Substitutions in a nanobody against a Sneathia ribosomal subunit interface protein

Target, the ribosomal subunit interface protein from Sneathia: MNVIVSGQHLKLTDALREYAIMKCKKVLKYCNNITEVKVMLSVEKTKSEGAVHHASATIYVAGKTINVECKDKSLYSAIDAMLDIMVRQVTKYKEIKNKK

Starting nanobody: EVQLLESGGGLVQPGGSLRLSCAASGRTLSDFDTAWFRQAPGKERELVSEISGGGTTKYADSVKGRFTISRDNSKNTLYLQMNSLKPEDTAVYYCNALDTSNGWVTGYWGQGTLVTVSS

The predicted pose of the binder on its target:
Amino acid sequence: MNVIVSGQHLKLTDALREYAIMKCKKVLKYCNNITEVKVMLSVEKTKSEGAVHHASATIYVAGKTINVECKDKSLYSAIDAMLDIMVRQVTKYKEIKNKK
Amino acid sequence: EVQLLESGGGLVQPGGSLRLSCAASGRTLSDFDTAWFRQAPGKERELVSEISGGGTTKYADSVKGRFTISRDNSKNTLYLQMNSLKPEDTAVYYCNALDTSNGWVTGYWGQGTLVTVSS
Repeated sequence: MNVIVSGQHLKLTDALREYAIMKCKKVLKYCNNITEVKVMLSVEKTKSEGAVHHASATIYVAGKTINVECKDKSLYSAIDAMLDIMVRQVTKYKEIKNKK
Repeated sequence: EVQLLESGGGLVQPGGSLRLSCAASGRTLSDFDTAWFRQAPGKERELVSEISGGGTTKYADSVKGRFTISRDNSKNTLYLQMNSLKPEDTAVYYCNALDTSNGWVTGYWGQGTLVTVSS
């Protein structure tokens, strides 16, 4: 599985990149036919909430894509929140593919 | 676009019961796949239960038969009835809503409510 991490309007440090990669690789425990995950991290300032940290992922599995996104109070928290959505979505994909 | 506010957490003895509420504003919860997650100290956040927009429910094995998820669309509120509570159920519980329109799954999270099960 290949994990590609990109940043928009932020400095993508090695630590942040490695954190995102480490977290996304955990998805393999739930679905082993994932070929690639593309992660985008960004920060946006708002008048009402201050900085809003955004994380999104496109998960490539068996010629299909699963796209998830979320926002949180920090980039690390946004990555954690994104992982939880990723796991929920790949588990649903696997259940649909495993006809009984 | 949707704000989620959890309530109903507290301290309870083993064997006790609590009902968690997640009030939504901004949009109607029936438009979302909704769920409860929890995070115990030092552990990763885990899915506890979910209810789809169409009403289909699922439960983690560790809570089956003890927890019941429900949604009241007239009050725009998601519930988690927790019975026969155990110390292992101690965690911060989070409300989650997934908007699956437009080909993306956009996640919204509440701030969490603490449940402590201790004698």

The site spanned a helical face of the target and the adjoining strands. The nanobody's CDR3 paired with target N67 and E69 through the backbones of V105 and G107, with W104 lying across the strands. Binder L98 and W109 rested on the helix around target I85. Binder D33, E44, R45, E50 and K58 formed salt bridges with target K92, K26, D84, R88 and E95, respectively.

All structures and outcomes came from a predictive model and its interface scoring, without experimental confirmation. Numbering is sequential along each chain and follows no antibody scheme. Each mutant was made from the template, the best nanobody up to that point.

The T34S and G107L mutant ranked far lower than the starting design. Binder T34 in CDR1 had only grazed target R88, while G107 had shared a backbone hydrogen bond with target E69. The mutant had no reliable pose. A leucine may have crowded the strand pairing, but its effect was not isolated.

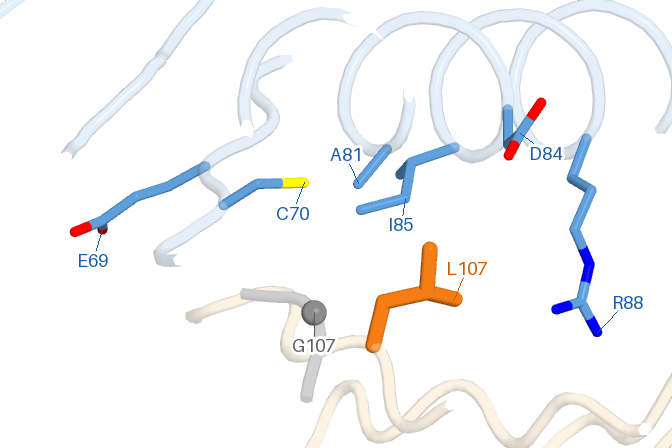
G107L is shown with target E69, C70, A81, D84, I85 and R88, with the old side chain gray, the new one orange and target residues blue. Only one of the repeated predictions is pictured each time, with dashes for its possible hydrogen bonds; the text goes by what most predictions agree on, which may be fewer bonds.

T34V with N96R was inferior by the score. Binder N96 in CDR3 had hydrogen-bonded to target R88, with T34 nearby, and the model could not place the mutant with confidence. Setting one arginine against another may have caused repulsion, though the valine could also have contributed.

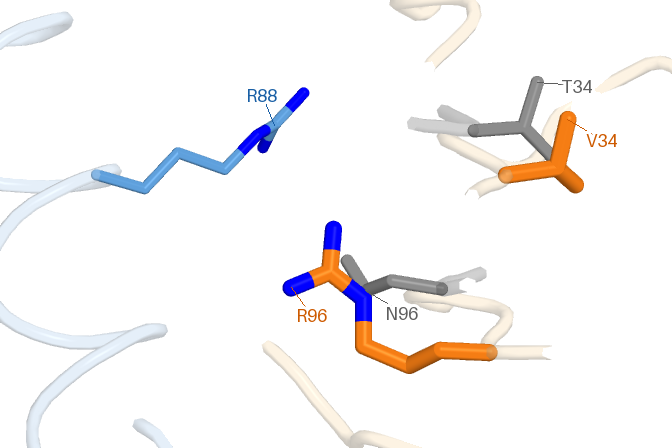
N96R and T34V are shown with target R88.

D31T with T34M, both in CDR1, ranked higher and became the template. Position 31 had no stable target contact before or after, and M34 brushed target R88 as lightly as threonine had. Binder E50 stopped packing against R88. These contacts did not explain the gain.

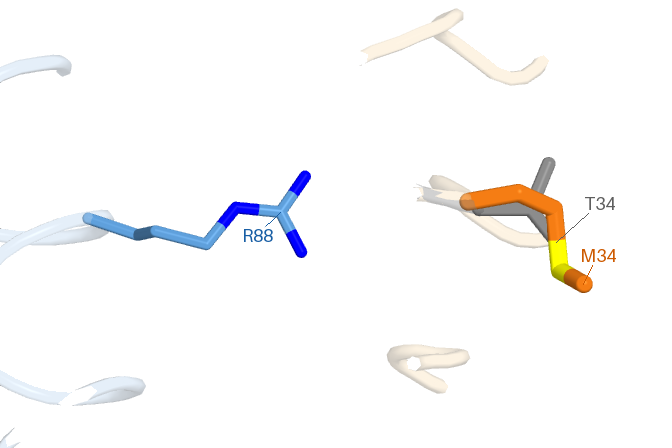
T34M is shown with target R88.

K58R with G107S was much less likely to bind, by the model. Binder K58 in CDR2 had paired with target E95, and G107 with the backbone of target E69, but the mutant gave no dependable pose. Since arginine preserves the charge, suspicion fell on the serine, although the two were not separated.

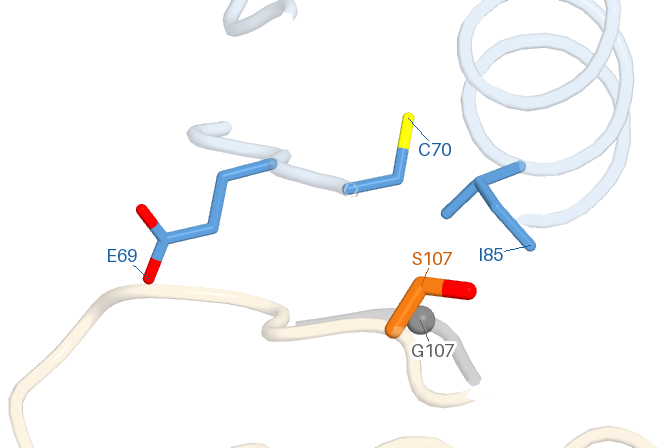
G107S is shown with target E69, C70 and I85.

L29I, in CDR1, was superior by the score and was carried forward. Neither leucine nor isoleucine touched the target consistently, so any benefit was presumably indirect, perhaps through the shape of the loop.

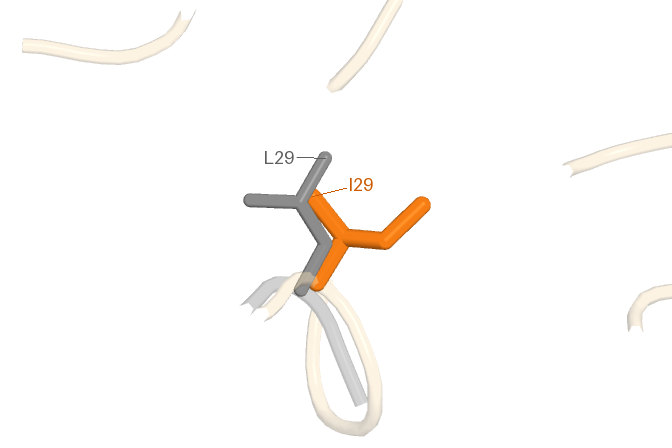
L29I is shown, with no target residue near enough to draw.

T100E, in CDR3, ranked higher and joined the template. Threonine had made no lasting contact, whereas glutamate formed a salt bridge with target K92. Binder G103 also gained a backbone hydrogen bond to target N67. The longer, acidic side chain appeared to suit this basic part of the helix.

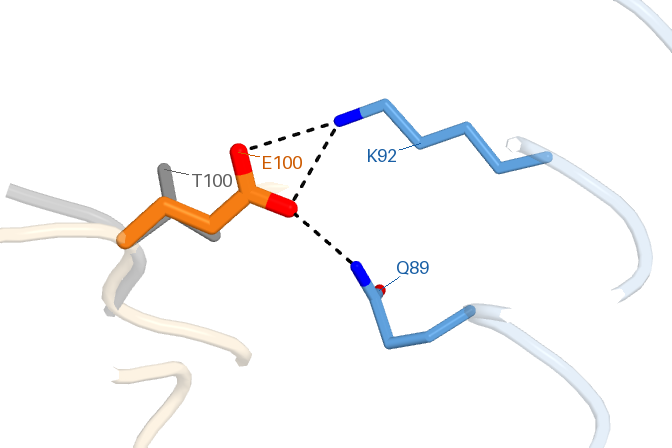
T100E is shown with target Q89 and K92.

The E100K and W104F mutant was far inferior by the score. Lysine replaced the salt bridge to target K92 with a close approach of positive charges. Binder W104 had covered target S56, N67, V68 and E69, but the smaller phenylalanine ring reached only N67 and E69. In the framework, F37 lost its packing against target D84 and R88, and E44 lost its bridge to target K26. Both substitutions plausibly did harm.

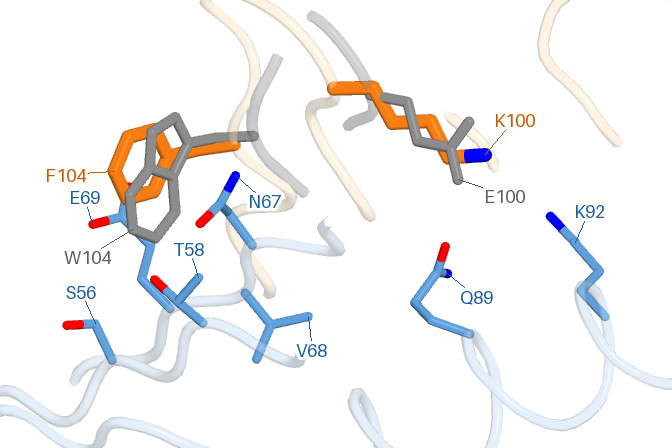
W104F and E100K are shown with target S56, T58, N67, V68, E69, Q89 and K92.

L98I alone ranked far lower. Isoleucine still lay against target I85 and R88, as leucine had. Binder W109 gained packing against I85, while G103 lost its bond to target N67. The contacts hardly accounted for so large a drop, though branching closer to the backbone may have shifted CDR3.

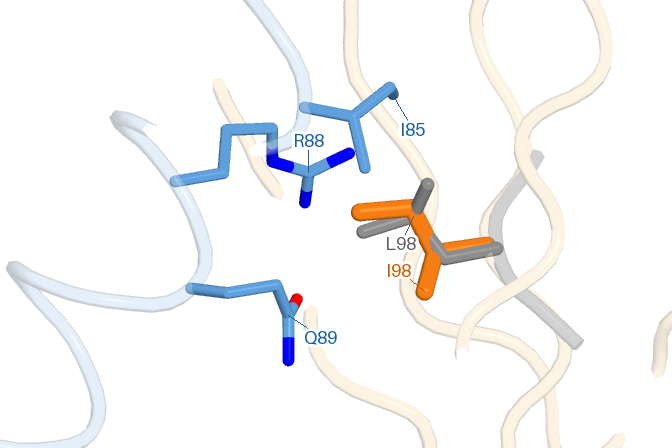
L98I is shown with target I85, R88 and Q89.

With W104S, the model judged binding much less likely. Serine only skimmed target N67 and V68, where tryptophan had covered the strand surface, and the bond from binder G103 to N67 disappeared. This single substitution suggested that the broad indole ring was a main support of the interface.

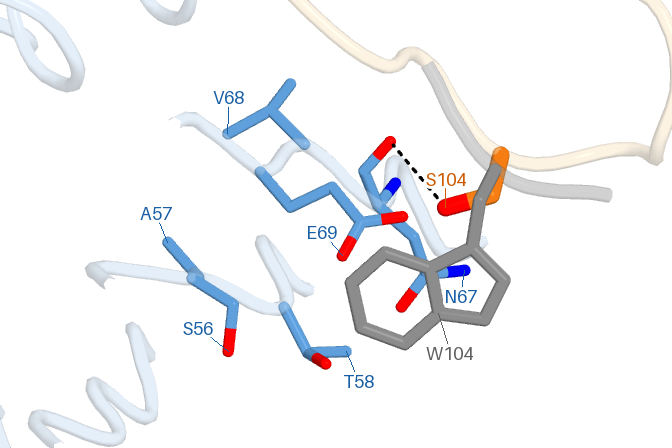
W104S is shown with target S56, A57, T58, N67, V68 and E69.

S52F in CDR2 with S101A in CDR3 was superior by the score, and both entered the template. Neither position held a steady target contact before or after, and binder E100 lost its salt bridge to target K92. The contacts left the improvement unexplained, but implied that this bridge was dispensable.

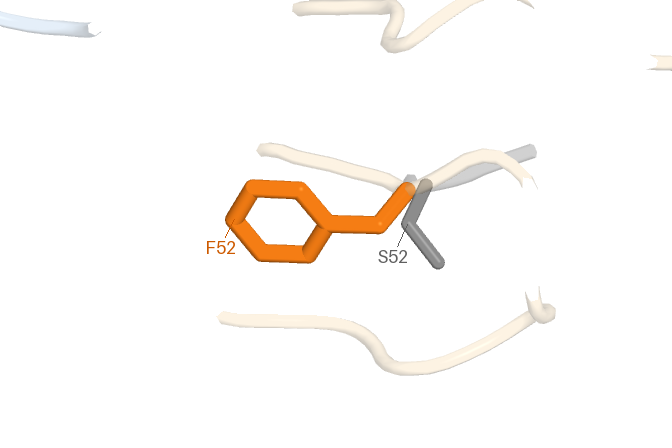
S52F is shown, with no target residue within drawing range.

T106I with G107T ranked far lower. Binder T106 had both hydrogen-bonded to target E69 and nestled against it, beside the backbone bond from G107. No trustworthy pose emerged. Isoleucine removed a hydroxyl and threonine added bulk in place of glycine, and either could have upset the pairing.

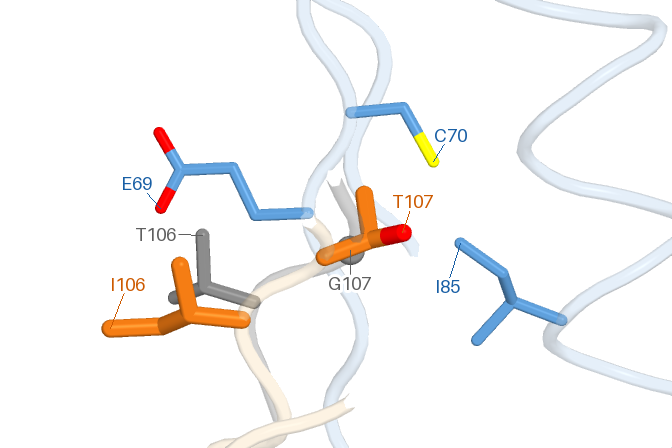
G107T and T106I are shown with target E69, C70 and I85.

By the score, L98E was far inferior to the template. Glutamate stayed against target R88, formed salt bridges with R88 and K92 and hydrogen-bonded to Q89, but lost leucine's contact with I85. Binder F52 also came to rest on target K92. The new polar bonds apparently could not repay the loss of leucine's hydrophobic fit and the cost of partly burying a charge.

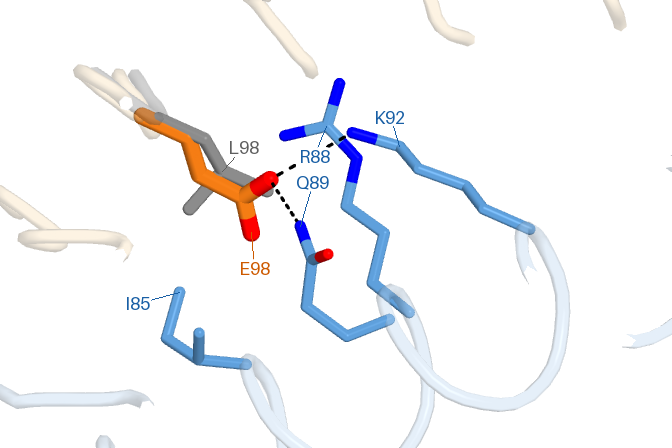
L98E is shown with target I85, R88, Q89 and K92.

W104D was much less likely to bind, by the model. Of tryptophan's broad contact, only a glancing touch on target N67 remained. Binder E100 regained its bridge to target K92, but M34 and G103 lost their backbone bonds to target R88 and N67. As with serine, lost surface was the likely cause, perhaps compounded by an acid near target E69.

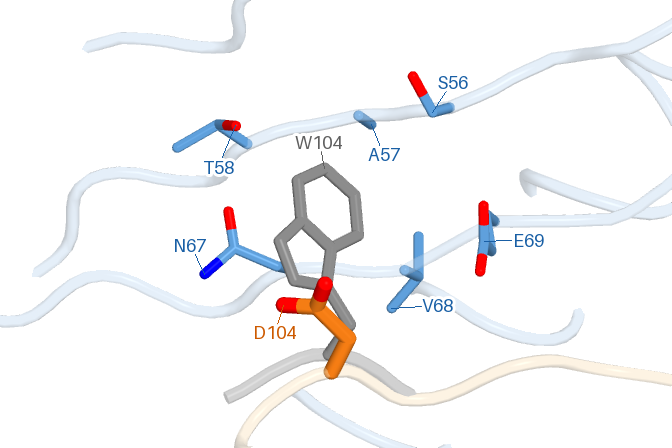
W104D is shown with target S56, A57, T58, N67, V68 and E69.

The A35H and T106N mutant ranked far lower. Binder A35 in CDR1 had sat at the fringe of target R88, and T106 had engaged target E69. The new pose was too uncertain to read. Histidine may have been too large, or asparagine a poor geometric match for E69.

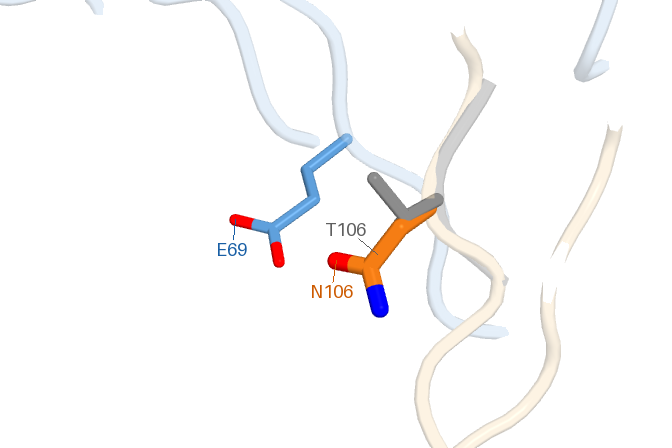
T106N is shown with target E69.

T106S with G107L was far inferior by the score. Both original residues had bonded to target E69, and the model found no convincing placement for the mutant. Serine retained a hydroxyl, which pointed toward the leucine as the cause without proving it.

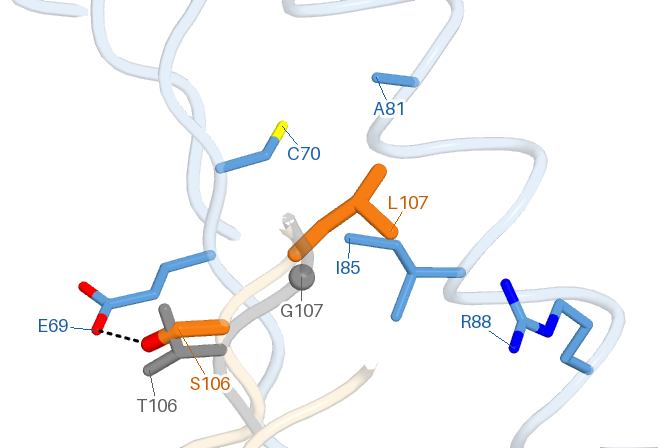
G107L and T106S are shown with target E69, C70, A81, I85 and R88.

D33Y, in CDR1, made binding much less likely, by the model. Aspartate had formed a salt bridge with target K92, and this substitution alone left the complex without a reliable pose. Loss of the charge, the bulk of the ring or both may have been responsible.

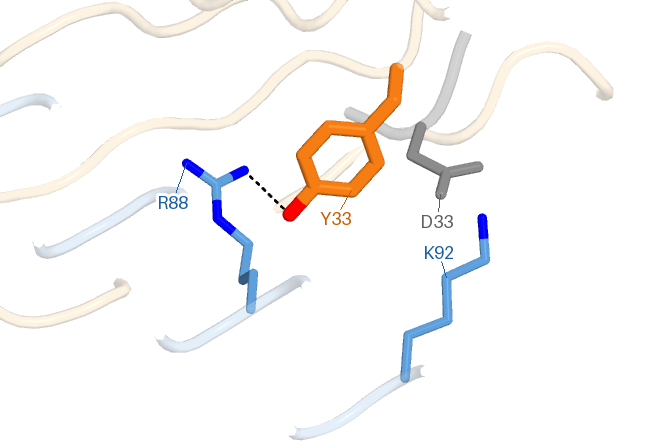
D33Y is shown with target R88 and K92.

The best design overall carried L29I, D31T, T34M, S52F, T100E and S101A. It ranked far higher than the start, and its interface was predicted with confidence.

Final nanobody: EVQLLESGGGLVQPGGSLRLSCAASGRTISTFDMAWFRQAPGKERELVSEIFGGGTTKYADSVKGRFTISRDNSKNTLYLQMNSLKPEDTAVYYCNALDEANGWVTGYWGQGTLVTVSS

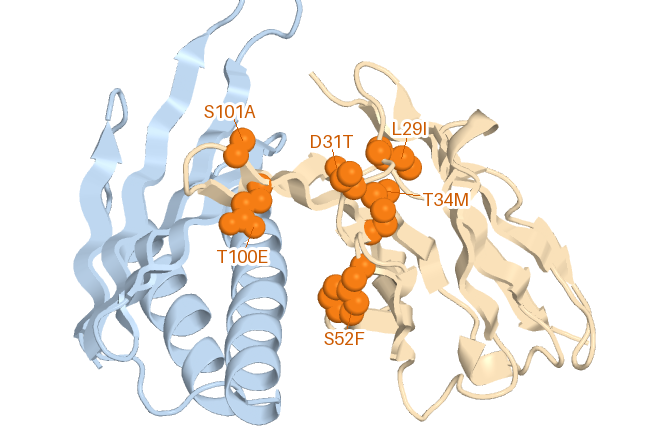
The whole final complex is shown with the target pale blue, the binder pale orange and the side chains that differ from the start as orange spheres.

Against this target, the predictions favored a CDR3 that paired with the strand at N67 and E69 through the backbones of binder G103, V105 and G107. Position 104 called for tryptophan's large ring, and position 98 for leucine against target I85 and R88, where even isoleucine fared badly. Glycine at 107 and threonine at 106 looked worth keeping, since every mutant altering either ranked far lower, although neither was changed alone.

On the helices, the favored design matched charges: acidic D33, E44 and E50 faced target K92, K26 and R88, and basic R45 and K58 faced target D84 and E95. Neutral N96 hydrogen-bonded to target R88, and the framework aromatics F37 and W109 covered the area around target D84. Predicted gains came from peripheral positions that began with little or no contact. The predictions argued against shrinking binder 104, adding bulk at 107, putting a charge at 98, trading the acid at 33 for a large ring, or bringing positive side chains near target R88 and K92.